Changing a minibinder against a Microbacterium DUF1963 protein

The target, a DUF1963 domain-containing protein from Microbacterium: MSPNPVYAIPWTVARDGPHPVLRNSSDEPLAYVRTVLANPAAGPPVGEPWGLVLPGDEIDLCLCDLDADNVTVNVAWQPLGTDAELVWQFVP

The starting minibinder: LPTLIIDSNGKVLIDKKGASKKQRELFDRFVEVFAIAHTPEGRKLFKKLIKEFRDNGVEVIFLNN

Predicted starting complex, target first:
Amino acid sequence: MSPNPVYAIPWTVARDGPHPVLRNSSDEPLAYVRTVLANPAAGPPVGEPWGLVLPGDEIDLCLCDLDADNVTVNVAWQPLGTDAELVWQFVP
Amino acid sequence: LPTLIIDSNGKVLIDKKGASKKQRELFDRFVEVFAIAHTPEGRKLFKKLIKEFRDNGVEVIFLNN
């Protein structure tokens, strides 16, 4: 049986001032959370570990060193207790 | 069999069950390369990485949904 990658995106993206904010809007803890920010003009992608992000927690994406008009974001996480890593790519 | 599944909506599932250290290193590199795969330079790196996955026993599945 083929794996099915259909999963609900647990993240809500908001703009709170100059930085996008990711909130875990799901009801489950997300482990090994990391973000990768990419801007082709700014050099190699920048990764930041966030660790465990509980329901309702927010992470603040710092775009201070990037051209905000040209940023792509990968957020990667694992549902707690699994060997599956999930990635969602978006443009803030 | 460790597996990489990529859909057309920017979602990726990485099944690491049974993955070797090398395969896990490739998965970590993928997360970074995927962030730039929309650029011409990044697309070239992406294609090379997909081949490297297959050469190292990772199943790669592209879904069109």

The binder's second strand runs along the target's Asp83 to Gln89 stretch, pairing backbone to backbone, and also meets target Tyr7 and Ile9. Its first helix lies over the target sheet near Arg34 and Asn74, while its first and third strands reach target Pro5. All structures and binding changes here come from computer prediction, with nothing measured in the lab. Each variant changes the template, meaning the best design so far, and is compared with it.

1. Does the p.Lys16Leu variant gain or lose affinity for the target? Neither; predicted affinity is about the same. Binder Lys16, in the loop after the second strand, forms a salt bridge with target Glu85 but lies near the like charge of target Arg34. Leucine gives up both, keeps the backbone hydrogen bond to target Asp83 and packs against that residue. The lost attraction and relieved repulsion may cancel. The template keeps lysine.

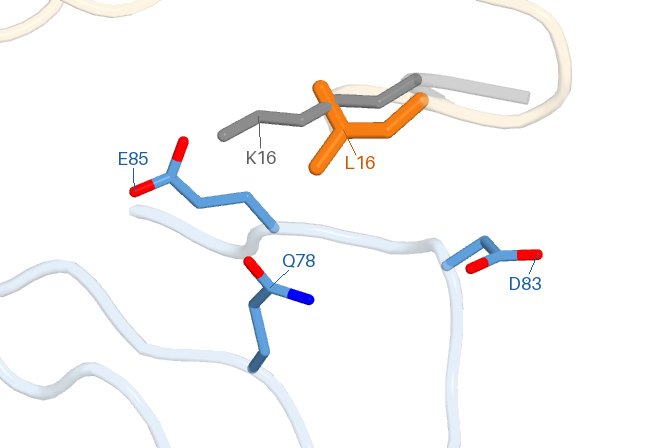
Binder p.Lys16Leu beside target Gln78, Asp83 and Glu85, with the old side chain gray, the new one orange and target residues blue. Here and below, any dashes link polar atoms that lie close in one sampled model; the text follows the consensus of the predictions, so the two can differ.

2. Do p.Asp15Glu, p.Lys16Arg and p.Leu63Tyr make this binder stickier? No, it is predicted to be less sticky. On the second strand, the longer Glu15 brings its negative charge close to target Asp83. Binder Arg16 keeps the salt bridge to target Glu85 but loses the packing there, while Tyr63, on the third strand, adds a hydrogen bond to the backbone of target Pro3. Repulsion between the acids is a plausible cost, though no change is tested alone. None is kept.

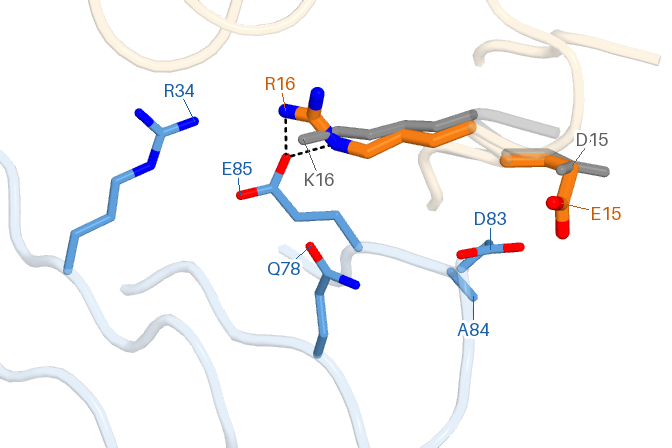
Binder p.Lys16Arg and p.Asp15Glu with target Arg34, Gln78, Asp83, Ala84 and Glu85.

3. Do p.Lys11Thr, p.Val12Phe and p.Val31Thr weaken or strengthen association with the target? They greatly weaken the predicted association. In the template, binder Lys11 lies against target Tyr7 and Ile9, Val12 against target Val87, and the helix residue Val31 against target Arg34. The variant cannot be placed reliably, so its contacts are unknown. A phenyl ring may be too bulky where the strands pair, but either threonine could contribute. The template stands.

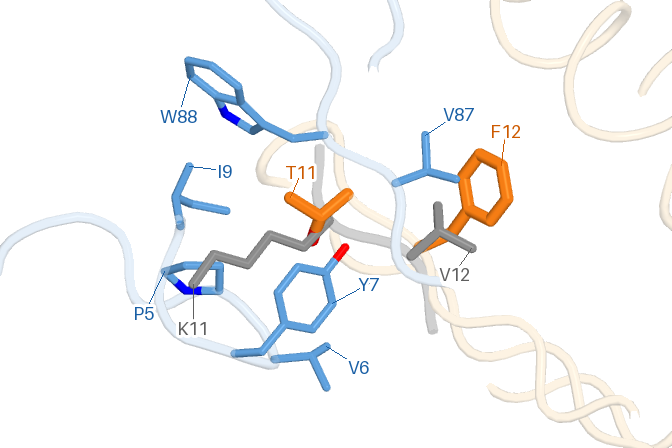
Binder p.Lys11Thr and p.Val12Phe near target Pro5, Val6, Tyr7, Ile9, Val87 and Trp88.

4. Does the p.Asp28Glu variant gain or lose affinity? Neither, according to the model. On the binder's helix, either acid forms a salt bridge with target Arg34 and sits near the like charge of target Glu85. The pairing appears to tolerate an extra methylene without profiting from it. Aspartate stays.

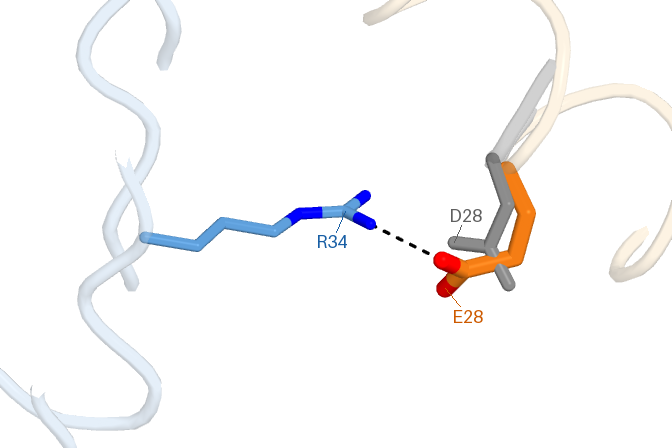
Binder p.Asp28Glu with target Arg34.

5. Do p.Lys11Arg, p.Lys16Arg and p.Ala35Arg make the binder stickier? No, the prediction is far less sticky, and no dependable bound arrangement emerges. The lysine replacements preserve charge, whereas the helix change puts a long, charged side chain where binder Ala35 only grazes target Val36, Ala38, Thr72, Asn74 and Gln89. Crowding there is a reasonable but unproven explanation. All three are dropped.

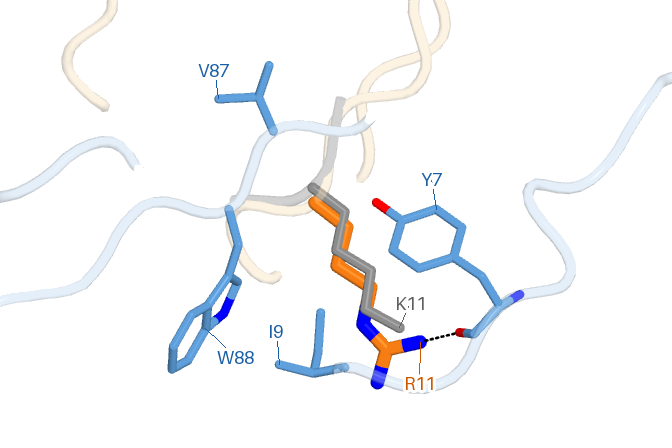
Binder p.Lys11Arg with target Tyr7, Ile9, Val87 and Trp88.

6. Does p.Leu63Pro weaken or strengthen the association? It is predicted to do neither. Near the binder's C-terminus, leucine rests on target Pro5, and proline shifts that contact to target Pro3 and Asn4. Binder Asp7 now touches target Pro5 instead. This edge of the interface seems adaptable, and leucine remains.

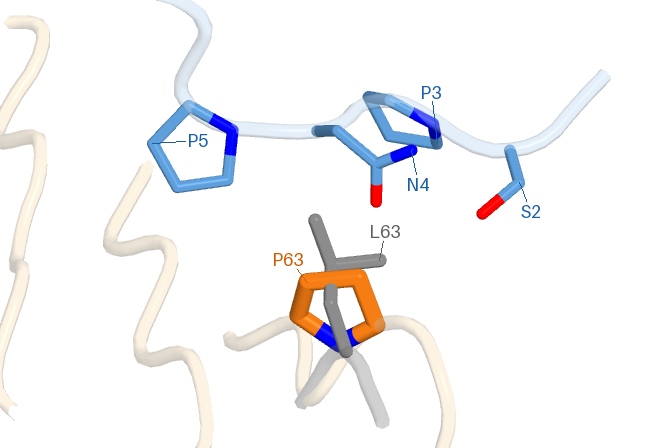
Binder p.Leu63Pro beside target Ser2, Pro3, Asn4 and Pro5.

7. Does the p.Val12Tyr variant gain or lose affinity? It loses a great deal of predicted affinity. Binder Val12 uses its backbone to hydrogen-bond with target Tyr7 and Val87, and its side chain rests on Val87. With tyrosine as the only change, the model finds no convincing complex. The ring probably cannot fit while the backbones stay close enough to pair. The change is discarded.

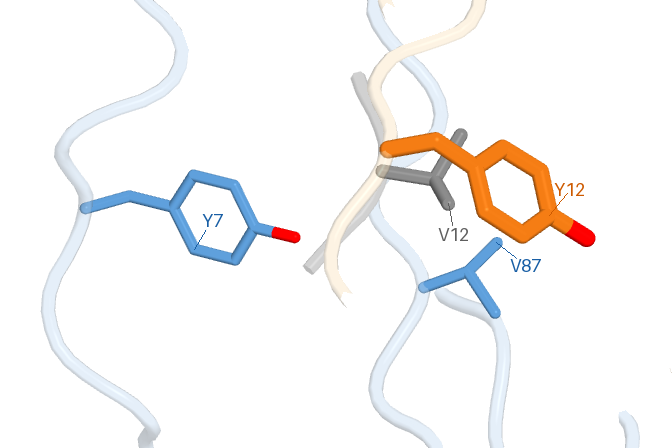
Binder p.Val12Tyr with target Tyr7 and Val87.

8. Does p.Lys11Gln make the binder stickier? Yes, it is modelled as stickier. Like lysine, glutamine on this second-strand position packs against target Tyr7 and Ile9 and hydrogen-bonds to the Tyr7 backbone. The gains appear elsewhere: binder Asp7 and Leu13 meet target Val6, and binder Asn65 bonds to the backbone of target Asn4. A neutral side chain may settle better against this largely nonpolar patch, although its own contacts do not explain the gain. This variant becomes the template.

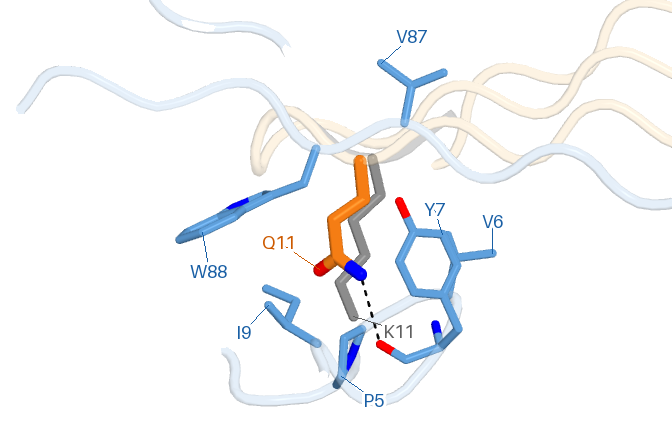
Binder p.Lys11Gln with target Pro5, Val6, Tyr7, Ile9, Val87 and Trp88.

9. Do p.Val12Ala, p.Glu32Phe and p.Ala35Val weaken or strengthen the association? They strengthen it in the prediction. Binder Ala12 gives up packing on target Val87 but keeps its backbone hydrogen bonds. On the helix, Glu32 only brushes target Pro45, whereas Phe32 covers target Val36 and Gly47. Binder Val35 extends alanine's contact with target Val36 to Ala38, Pro45, Thr72, Val73 and Asn74. Better burial of nonpolar surface is a likely reason, but the credit belongs to the set. All three enter the template.

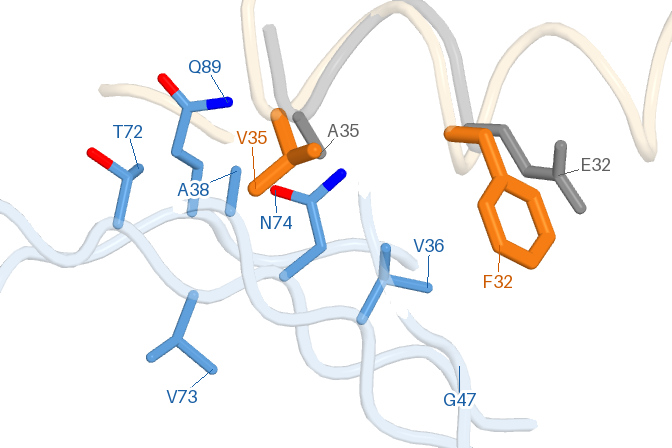
Binder p.Ala35Val and p.Glu32Phe with target Val36, Ala38, Gly47, Thr72, Val73, Asn74 and Gln89.

10. Does the p.Phe34Trp variant gain or lose affinity? It gains predicted affinity. Both aromatic residues on the binder's helix lie against target Val87 and Gln89, with a backbone hydrogen bond to Gln89. Since the partners are unchanged, the contacts offer no clear explanation; the larger indole may simply cover them more fully. Tryptophan is carried forward.

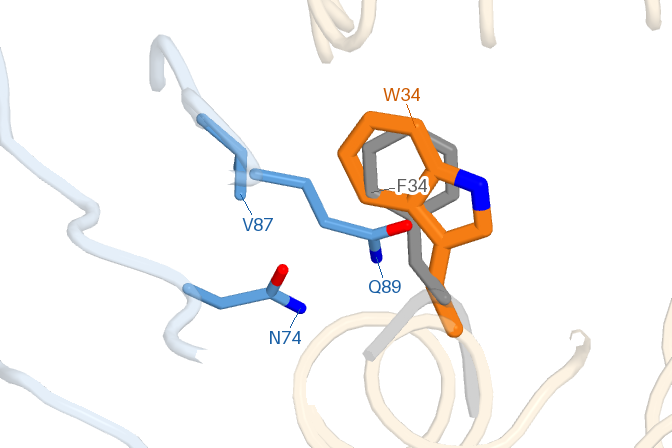
Binder p.Phe34Trp with target Asn74, Val87 and Gln89.

11. Does p.Ile36Ala make the binder stickier? No, it is expected to be about equally sticky. Binder Ile36 packs from the helix onto target Pro45, while alanine only skims Pro45 and Ala38. Binder Val31 meanwhile picks up contact with target Val36. The isoleucine's packing seems dispensable or easily compensated, but the template retains it.

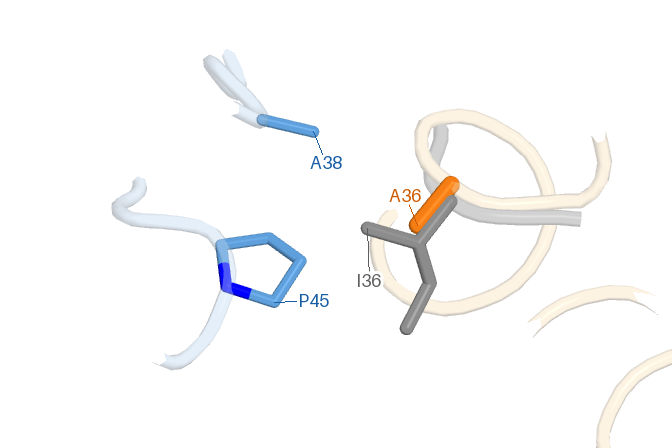
Binder p.Ile36Ala near target Ala38 and Pro45.

12. Do p.Gln11Trp, p.Ala12Met and p.Val35Leu weaken or strengthen the association? They weaken it sharply in the model, leaving no trustworthy placement of the binder. Every change adds bulk: against target Tyr7 and Ile9, at the strand pairing with target Val87, and where the helix meets target Ala38 and Thr72. Overfilling is plausible, though its location cannot be singled out. None is adopted.

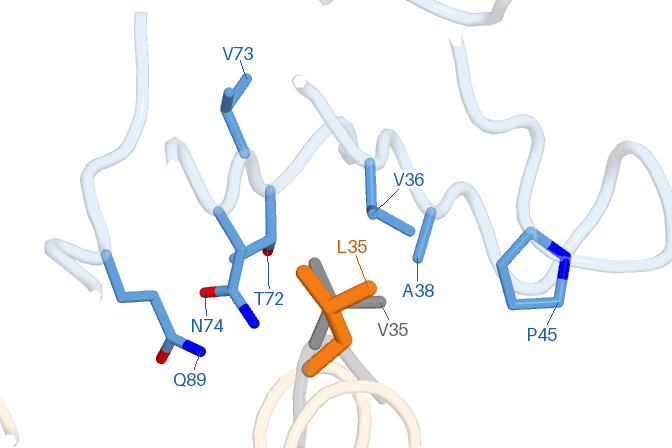
Binder p.Val35Leu with target Val36, Ala38, Pro45, Thr72, Val73, Asn74 and Gln89.

13. Does the p.Val35Thr variant gain or lose affinity? Neither; computed affinity hardly moves. Threonine has nearly valine's shape, with a hydroxyl replacing a methyl. It packs on target Val36 and Asn74, giving up valine's close contact with target Ala38, Pro45, Thr72 and Val73. Compact shape may therefore matter more at this helix position than strict hydrophobicity or any one contact. Valine stays.

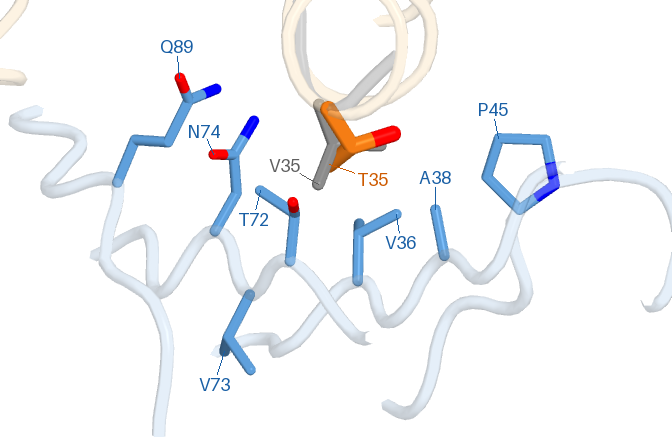
Binder p.Val35Thr with target Val36, Ala38, Pro45, Thr72, Val73, Asn74 and Gln89.

14. Do p.Asp7Gly, p.Ala12Leu and p.His38Tyr make the binder stickier? No, it is predicted to be much less sticky. Of the binder's loop residues, Gly7 loses aspartate's faint touch on target Val6, and Tyr38, like histidine, only grazes the area around target Thr72. Binder Leu12 keeps its backbone bonds and packs on target Val87, but binder Trp34 loses its contact with that same valine. Leucine may be displacing tryptophan, and glycine may loosen its loop; the effects cannot be separated. The template is unchanged.

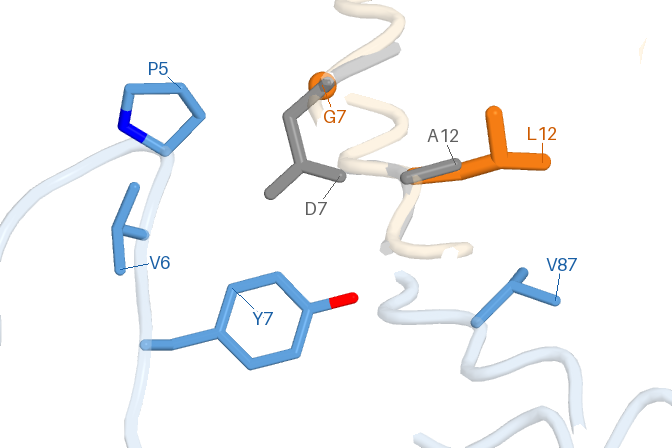
Binder p.Ala12Leu and p.Asp7Gly with target Pro5, Val6, Tyr7 and Val87.

15. Does p.Thr39Ala weaken or strengthen the association? Neither, by prediction. Binder Thr39, in the loop after the helix, has no consistent target contact in this template, and alanine only brushes target Pro40. There seems to be little to gain or lose at this fringe, and threonine remains.

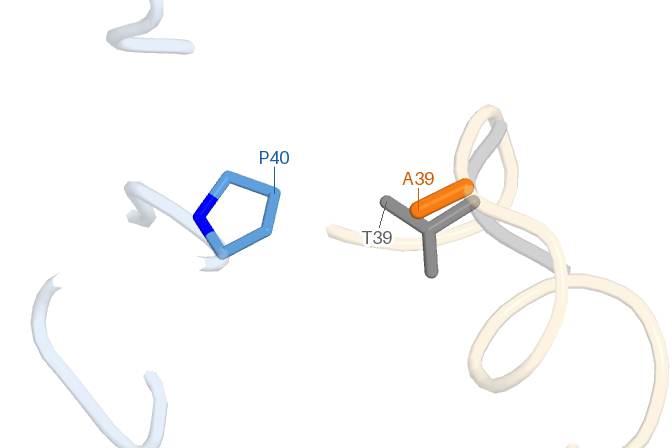
Binder p.Thr39Ala near target Pro40.

16. Does the p.Gln11Ile variant gain or lose affinity? Neither; modelled affinity is similar. Isoleucine still packs on target Tyr7 and Ile9 but cannot make glutamine's side-chain hydrogen bond. Binder Ala12 also loses its bond to target Tyr7, while binder Lys16 gains one to target Gln78. Nonpolar packing and that new bond may offset the losses, so hydrogen bonding to Tyr7 looks replaceable. Glutamine is retained.

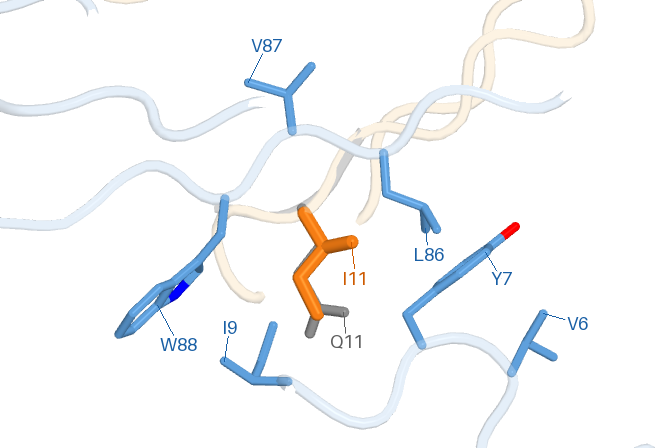
Binder p.Gln11Ile with target Val6, Tyr7, Ile9, Leu86, Val87 and Trp88.

17. Do p.Asp28Glu, p.Phe32Val and p.Val35Phe make the binder stickier? No, the computed binding is far weaker. Binder Glu28 keeps the salt bridge to target Arg34 and is neutral in effect in variant 4, which points toward the other helix changes. Binder Val32 retains target Pro45 but loses Val36 and Gly47, and Phe35 loses target Val73 and Asn74. Binder Ile36 also comes off target Pro45. Moving the ring a turn along the helix may underfill one spot and overfill another. The set is dropped.

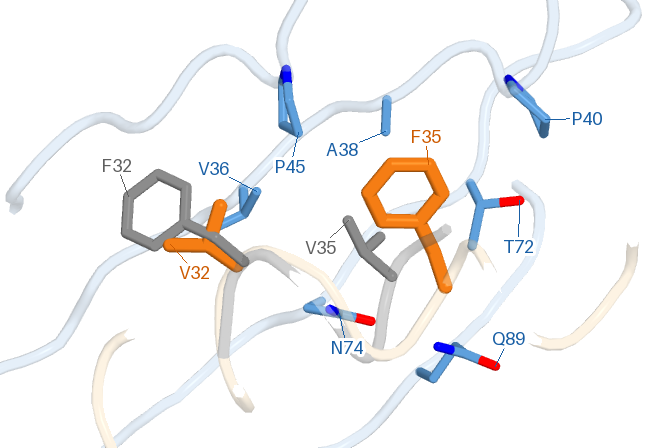
Binder p.Val35Phe and p.Phe32Val with target Val36, Ala38, Pro40, Pro45, Thr72, Asn74 and Gln89.

18. Does p.Val35Gln weaken or strengthen the association? It greatly weakens the predicted association. Yet glutamine keeps much of valine's packing and adds hydrogen bonds to the backbones of target Val36, Thr72 and Asn74, and to the side chains of the latter pair. The contacts alone do not explain the loss. Since threonine is tolerated, the likelier trouble is glutamine's length, together with the cost of stripping water from its amide. The template keeps valine.

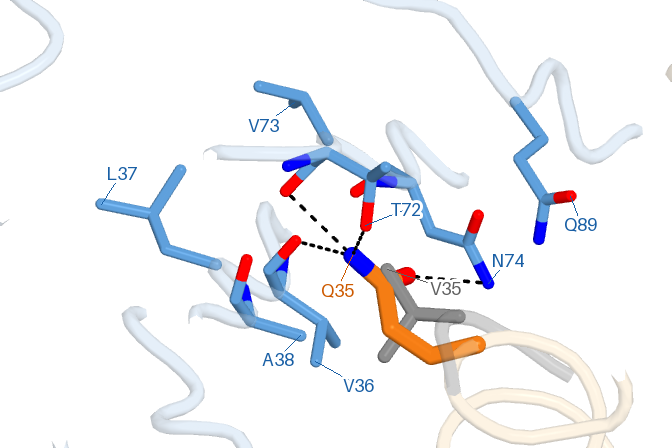
Binder p.Val35Gln with target Val36, Leu37, Ala38, Thr72, Val73, Asn74 and Gln89.

19. Does the p.Phe32Leu variant gain or lose affinity? It loses predicted affinity. From the binder's helix, phenylalanine spans target Val36, Pro45 and Gly47, while leucine holds only Val36. Hydrophobicity alone appears insufficient: a broad, flat ring probably suits the surface left open by glycine's lack of a side chain. Phenylalanine stays.

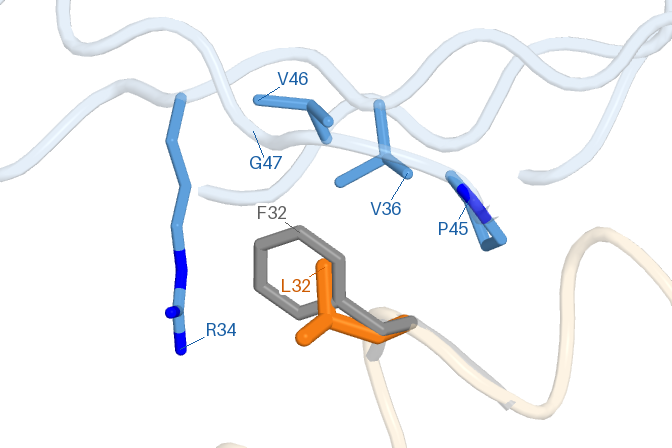
Binder p.Phe32Leu with target Arg34, Val36, Pro45, Val46 and Gly47.

The best design overall is variant 10, carrying p.Lys11Gln, p.Val12Ala, p.Glu32Phe, p.Phe34Trp and p.Ala35Val. It is predicted to bind far better than the start, with a confidently modelled interface.

Its sequence: LPTLIIDSNGQALIDKKGASKKQRELFDRFVFVWVIAHTPEGRKLFKKLIKEFRDNGVEVIFLNN

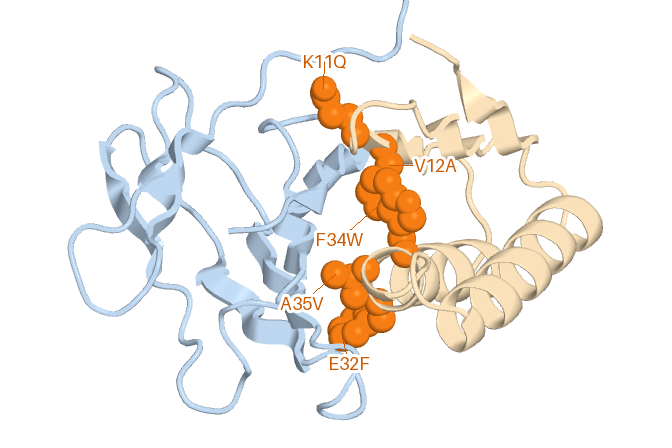
The whole final complex, with the target pale blue, the binder pale orange and side chains that differ from the start as orange spheres.

For this target, the predictions favor a binder strand whose positions 10, 12, 14 and 16 pair through their backbones with target Gln89, Val87, Glu85 and Asp83. Binder position 12 appears to need a small side chain, alanine or valine. Position 11 does well with glutamine or isoleucine against target Tyr7 and Ile9.

On the binder's helix, they favor phenylalanine at 32 over target Val36, Pro45 and Gly47, tryptophan at 34 against target Val87 and Gln89, and compact valine or threonine at 35. Either acid at 28 pairs with target Arg34. Binder positions 16, 36, 39 and 63 each tolerate the single change tried.

The predictions argue against shrinking the ring at binder position 32, and against long or bulky side chains at 12 and 35, even ones that add hydrogen bonds. Tyrosine at 12 and glutamine at 35 are each very costly alone; the other large residues there are implicated only in combination. More tentatively, avoid extending an acid toward target Asp83.